The target was a DUF6074 family protein from Phyllobacteriaceae.

Target sequence: MQSTVTAFPLSRQQKLVRGIADVLRCKRGDDATLFWRDAAKALMQNLIARGVDARSAQDEVRGLFYAVMGEMEADVQAQKGRAPF

Starting minibinder sequence: MKKKSKKELLKAAAELMKEMAETDKKIEKRIEKQESGKGDEEELIELLEKMLEIQAKIMSVFIKVLK

This is the structural model for those sequences.
């Protein structure tokens, strides 16, 4: 049947990670909180609807969480490295 | 509390990350206790939502620290 969701290609996760990071950079604290919660909940619900068990769905969302944080940190470090001395 | 220093924000993030780890352990225990047929699904959903809320708070603090 259908199990395509459990194996994410890196390129697809990379676009998702970048897109979320870009949105979070533009949002204020409360708006950022709501955005992540809504997006992650939708992703988790989609995984569960496709037959992924709750443990695996949580692991995927947690991995996405760390990836987004890493992307945002890399963006800031690039900006700081390009700042004038 | 109007503005927090970066040092205070880092302390808040550390506390939230500790809370995230504790919530993650509770989720794992619930999932492991959840044998077939025993539906604690409402409690599991609440824990998952709490986890997402903690993650969102960490991201918000993280963004402020990075600025």
């Amino acid at each position: 049947m259908q199990s395509t969701v459990t194996a994410f290609p890196l390129s697809r996760q990379q676009k998702l990670v970048r897109g979320i990071a870009d949105v979070l950079r533009c949002k204020r604290g409360d708006d950022a909180t709501l955005f992540w919660r809504d997006a992650a909940k939708a992703l988790m619900q989609n995984l569960i609807a496709r037959g992924v068990d709750a443990r695996s769905a949580q692991d995927e969302v947690r991995g996405l969480f760390y990836a987004v944080m890493g992307e945002m940190e890399a963006d800031v470090q690039a900006q700081k490295g390009r700042a004038p001395f | 509390m109007k503005k927090k220093s970066k040092k205070e924000l880092l302390k808040a993030a550390a506390e939230l990350m500790k809370e995230m780890a504790e919530t993650d352990k509770k989720i794992e225990k619930r999932i492991e206790k959840q044998e077939s047929g025993k539906g604690d699904e409402e409690e599991l959903i609440e824990l998952l939502e709490k986890m997402l809320e903690i993650q969102a708070k960490i991201m918000s603090v993280f963004i402020k620290v990075l600025k």

All structures and binding effects described here were computed, not measured.

The first design carried L52->Q/S60->N, both in the binder's second helix. L52 had rested against target A40 and K41, while S60 grazed target G29 and T33. The predicted verdict was neutral, and the starting sequence remained the working design. The complex could not be modelled reliably, so the new side chains could not be interpreted.

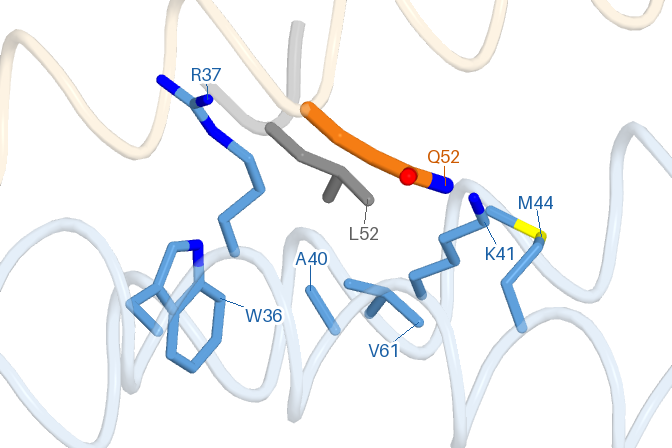
L52->Q near target A40 and K41, with the old side chain gray, the new one orange and target residues blue. Dashes in these pictures mark polar contacts in a single prediction; the text counts only contacts that most of the models share.

In A56->G/V65->L, also in the second helix, A56 had sat against target T33 and W36, and V65 had no lasting contact. The pair greatly helped predicted binding and entered the working design. The G56 backbone hydrogen-bonded to target T33, and binder S60 gained a hydrogen bond to the backbone of target G29. Removing the methyl group probably let the helix settle closer. L65 stayed off the target, though its contribution was not isolated.

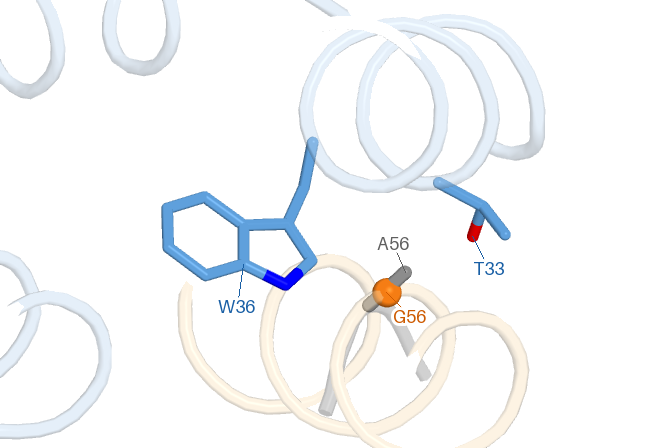
A56->G beside target T33 and W36.

E32->D/L52->W changed a first-helix glutamate that now only brushed target R55, and the leucine against target A40 and K41. The result was a better predicted binder, and both substitutions were kept. D32 formed a salt bridge with target R55, and W52 spread across target R37, A40, K41 and M44, although binder L48 lost target Q58. The broad indole ring, the new charge pair or both could explain the gain.

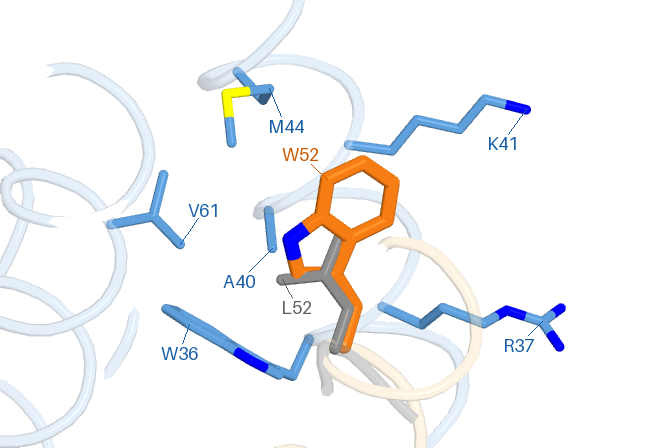
L52->W among target R37, A40, K41 and M44.

Before M17->Q/E49->Q, first-helix M17 lightly touched target Y66, and second-helix E49 formed a salt bridge with target K41. Placed in the working design, the pair left predicted binding about where it was and was not kept. Q17 had no persistent contact, and Q49 only skimmed target R37 and K41. The salt bridge thus seemed dispensable, as charge pairs exposed to water often are.

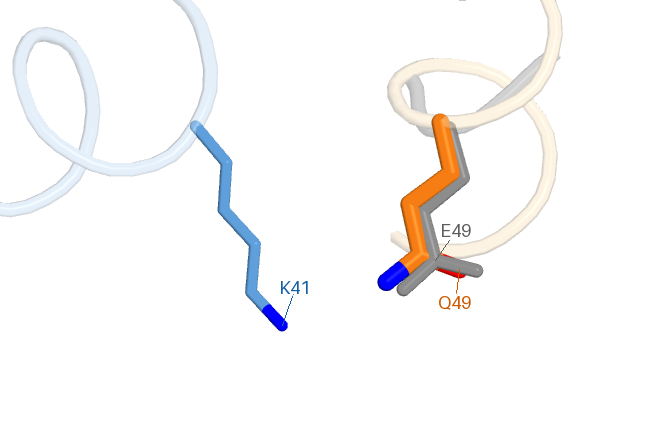
E49->Q beside target K41.

D24->S/E49->F replaced two salt-bridging residues: first-helix D24, paired with target R62, and E49, paired with target K41. The computed verdict was a loss, and the design was dropped. S24 made no stable contact, while F49 lay against target R37. Since losing the charge at binder position 49 had been tolerated, the likelier causes were a serine too short to reach target R62 or a phenyl ring poorly suited to its charged surroundings.

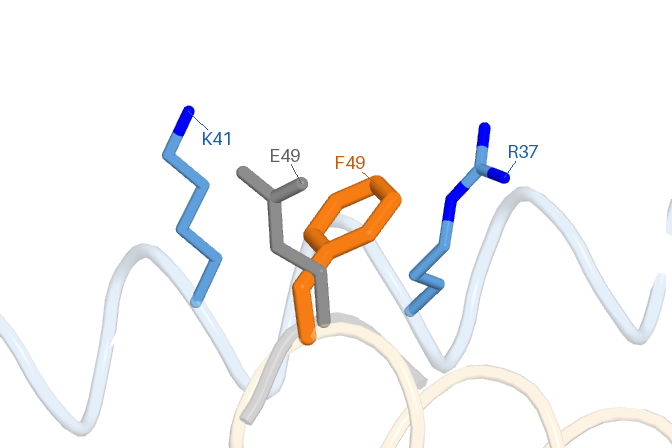
E49->F near target R37 and K41.

In I27->H/G56->Y, first-helix I27 had grazed target Q58, and the G56 backbone had bonded to target T33. When evaluated, the pair hurt modelled binding and was set aside. H27 stayed marginal, while Y56 contacted target L24, A32, T33 and W36. However, binder Q55 lost its packing against target W36, and binder I58 lost target F65 and M69. The bulky ring probably propped the helix away from its neighboring contacts.

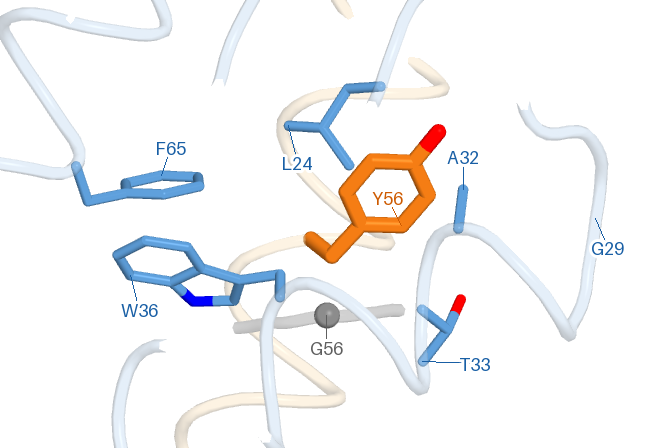
G56->Y among target L24, A32, T33 and W36.

I58->W/S60->W put two tryptophans in the second helix, where I58 had leaned on target F65 and M69 and S60 had bonded to the backbone of target G29. This made a worse predicted binder, which was discarded. W58 kept the same partners, W60 traded the hydrogen bond for packing against target R28 and G29, and binder F62 lost target M72. The missing bond or the added bulk may have loosened the fit.

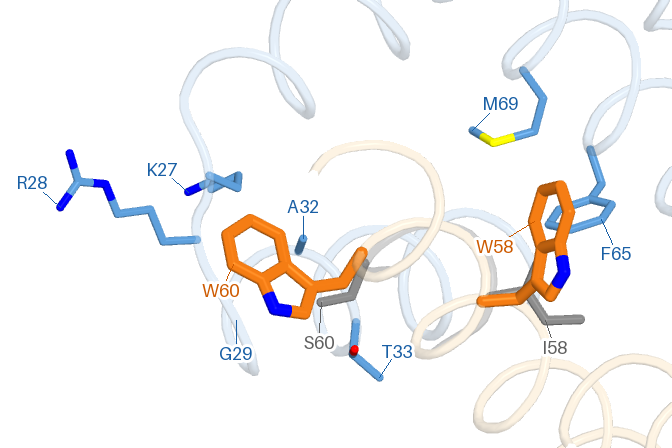
I58->W/S60->W with target R28, G29, F65 and M69.

W52->I/G56->S altered the tryptophan covering target R37, A40, K41 and M44 and the glycine bonded to target T33. In the working design, the pair shifted predicted binding sharply for the worse and was rejected. I52 reached the same residues, and S56 hydrogen-bonded to the backbone of target T33, so the contacts alone did not explain the drop. Isoleucine may have buried less surface, and even serine may have crowded the close approach that glycine allowed.

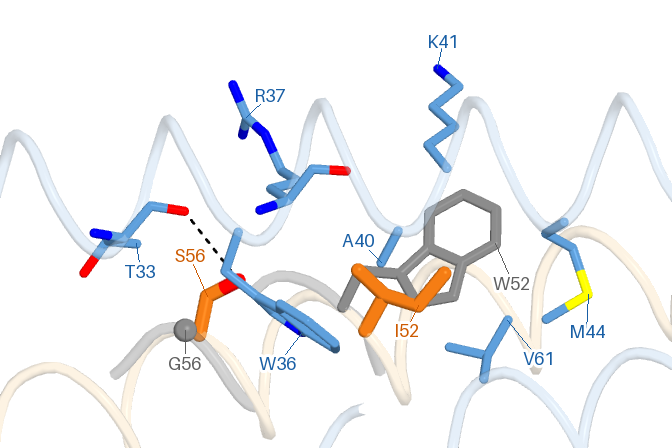
W52->I/G56->S with target T33, W36, R37, A40, K41 and M44.

For K57->E/M59->F, in the second helix, K57 had just reached target T33, while M59 nestled among target L24, W36, F65, V68 and M69. The prediction came out neutral, leaving the working design unchanged. E57 remained peripheral, and F59 kept the methionine's partners and added target M72. This hydrophobic patch apparently had room for a ring without needing one.

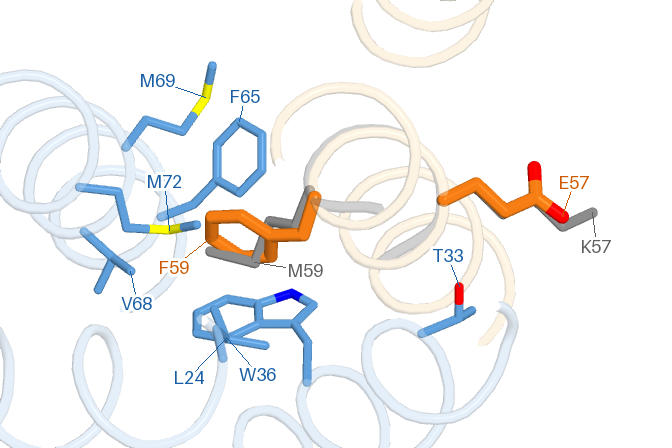
K57->E/M59->F with target L24, T33, W36, F65, V68, M69 and M72.

E28->N/K57->M changed two lightly engaged residues, first-helix E28 near target R55 and R62, and K57 near target T33. The pair neither helped nor hurt computed binding appreciably and was not adopted. N28 only brushed target R55, as M57 did target T33. Both positions probably lay too far toward the rim for their charges to matter much.

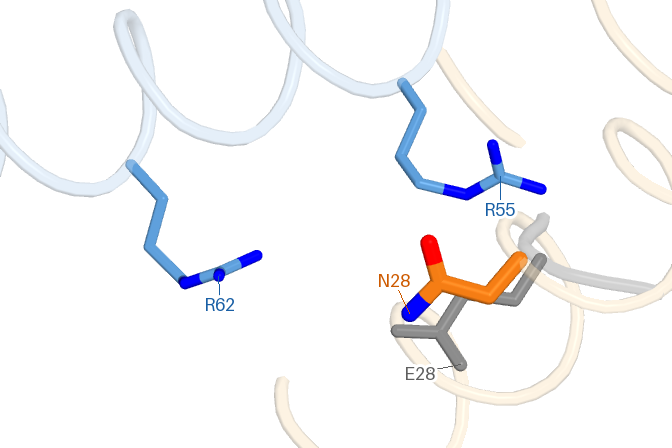
E28->N near target R55 and R62.

In L48->R/K57->Y, second-helix L48 had contacted target M44, and K57 had skimmed target T33. There was no real change in predicted binding, so the working design stood. R48 retained target M44 and hydrogen-bonded to target Q58, while Y57 rested on target T33. The cost of stripping water from these polar groups may have offset the added contacts.

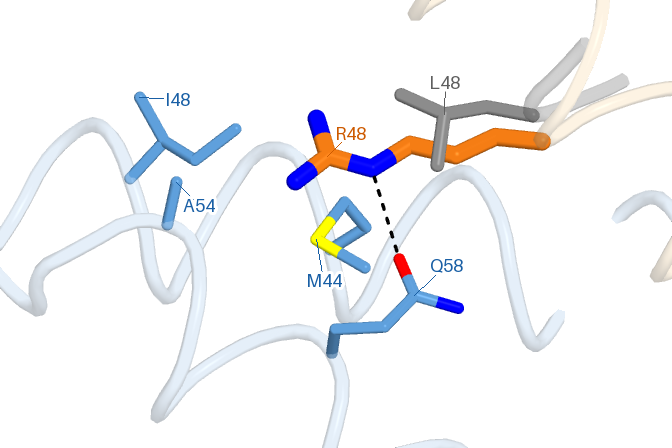
L48->R near target M44 and Q58.

M59->I/L66->M changed the methionine in the target's hydrophobic patch around W36 and F65, and a leucine at the end of the second helix that met target M72, E73 and V76. The pair left modelled binding roughly where it was and was not carried forward. I59 held target L24, W36 and F65 but lost V68 and M69, and M66 kept target M72 and V76. Binder S60 gained a hydrogen bond to target T33. Both sites seemed to accept other nonpolar shapes.

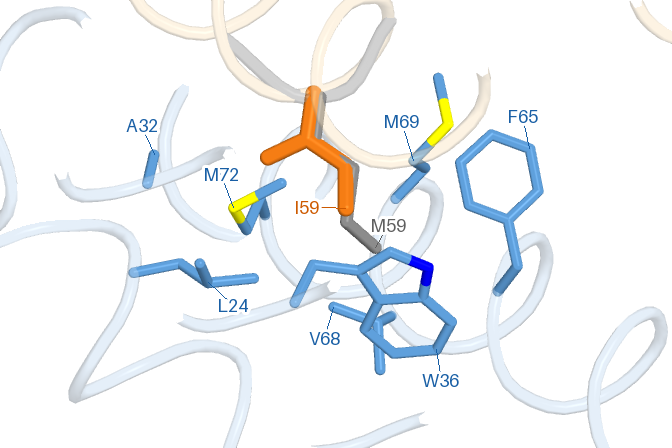
M59->I among target L24, W36, F65, V68 and M69.

Before Q55->M/L66->V, second-helix Q55 hydrogen-bonded to target W36 and lay against both that residue and target F65, while L66 touched target M72, E73 and V76. The predicted verdict was a loss, and neither substitution was kept. M55 contacted target W36, R62 and F65 without the hydrogen bond, and V66 retained only target V76. Losing the polar partner of the target's tryptophan was a plausible cause, though it was not tested alone.

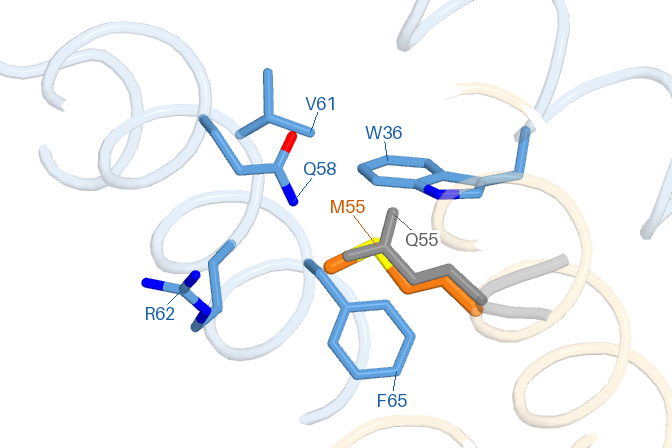
Q55->M beside target W36, R62 and F65.

D24->Q/K67->Q replaced the aspartate salt-bridged to target R62 and the terminal lysine, which had no regular partner. On evaluation, the pair helped predicted binding and joined the working design. Q24 hydrogen-bonded to target Q58 and lay along target R62, while Q67 remained free. The longer glutamine probably more than repaid the lost salt bridge, suggesting that reach, which serine had lacked, mattered more here than charge.

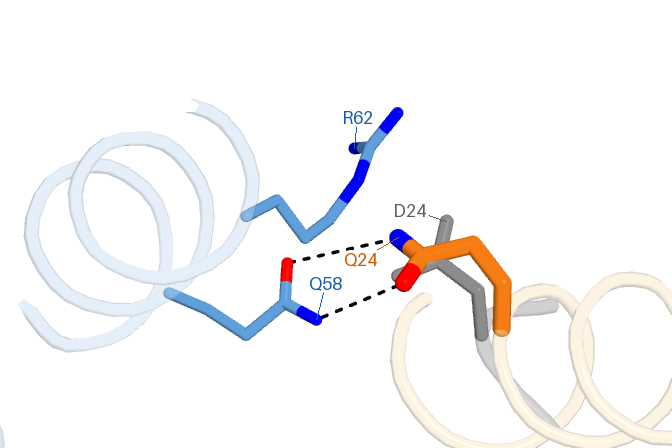
D24->Q beside target Q58 and R62.

In M17->K/L66->A, M17 had by now no consistent target contact, and L66 still met target M72, E73 and V76. The outcome was a better modelled binder, which became the working design. K17 stayed clear of the target, and A66 only grazed target V76. Binder S60 gained hydrogen bonds to target T33, including its backbone, while binder I58 lost target M69. A smaller residue at the helix end may have allowed better seating, but an indirect effect of the lysine could not be excluded.

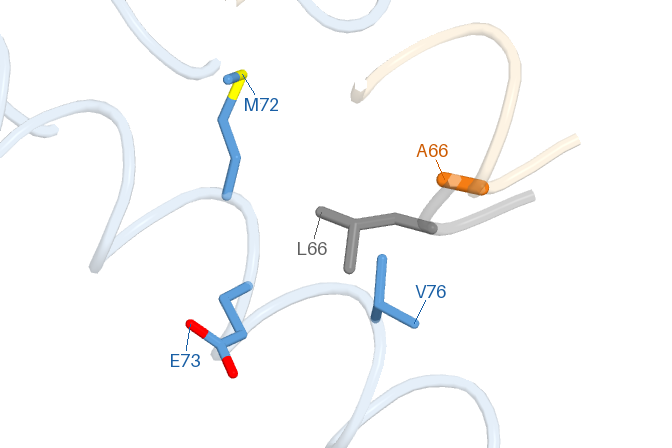
L66->A near target M72, E73 and V76.

I27->A/E35->L lay in the first helix. I27 had come to rest against target Q58, and E35 formed a salt bridge with target R55 while close to the like-charged target D53. Placed in the working design, the pair shifted predicted binding very unfavorably and was dropped. Neither new residue held a contact, and hydrogen bonds from binder Q24 to target Q58 and from binder S60 to the target T33 backbone disappeared. One or both old residues had probably braced the wider interface.

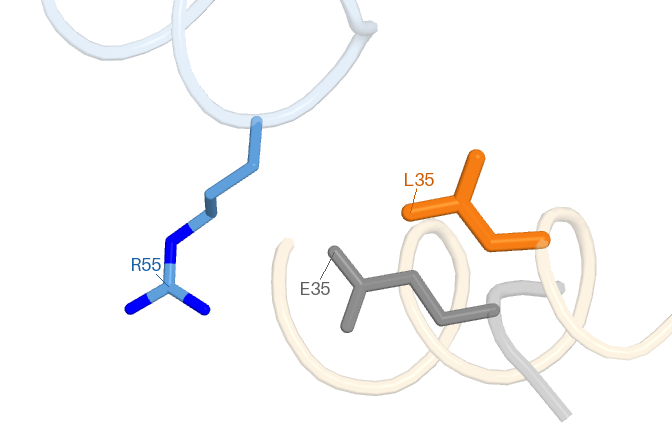
E35->L beside target R55.

The best design overall carried M17->K/D24->Q/E32->D/L52->W/A56->G/V65->L/L66->A/K67->Q. It was predicted to bind far better than the start, with a confidently modelled interface.

Final sequence: MKKKSKKELLKAAAELKKEMAETQKKIEKRIDKQESGKGDEEELIELLEKMWEIQGKIMSVFIKLAQ

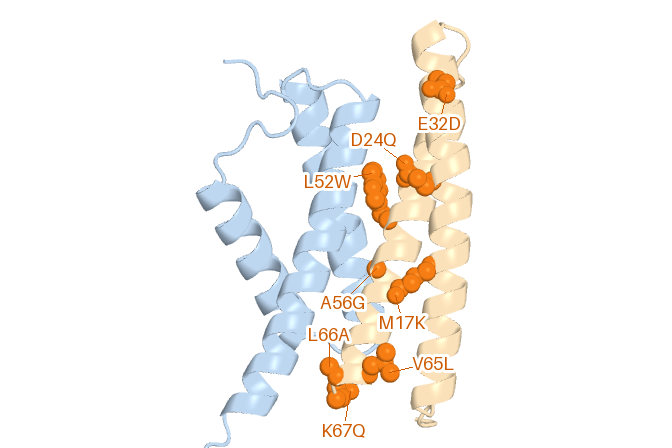
The final complex, with the target pale blue, the binder pale orange and side chains that differ from the start as orange spheres.

The predictions favored a second helix lying close against target T33 and W36, with glycine at binder position 56, a small hydrogen-bonding serine at 60 and glutamine at 55. They also favored a broad tryptophan at 52, over target R37, A40, K41 and M44. Nonpolar binder residues 58, 59, 62 and 63 covered the patch around target L24, F65, M69 and M72, with several shapes tolerated at 59 and alanine sufficient at 66. On the first helix, the preferred arrangement set Q24 and I27 against target Q58, and the acidic D32 and E35 against target R55.

Because substitutions came in pairs, individual roles remained inferences. With that limit, the predictions argued against adding a side chain at binder position 56, placing tryptophans at 58 and 60, shrinking W52, removing the hydrogen bond of Q55, or giving up I27 and E35 together. Extra contacts at 48, 57 and 59 brought no predicted benefit.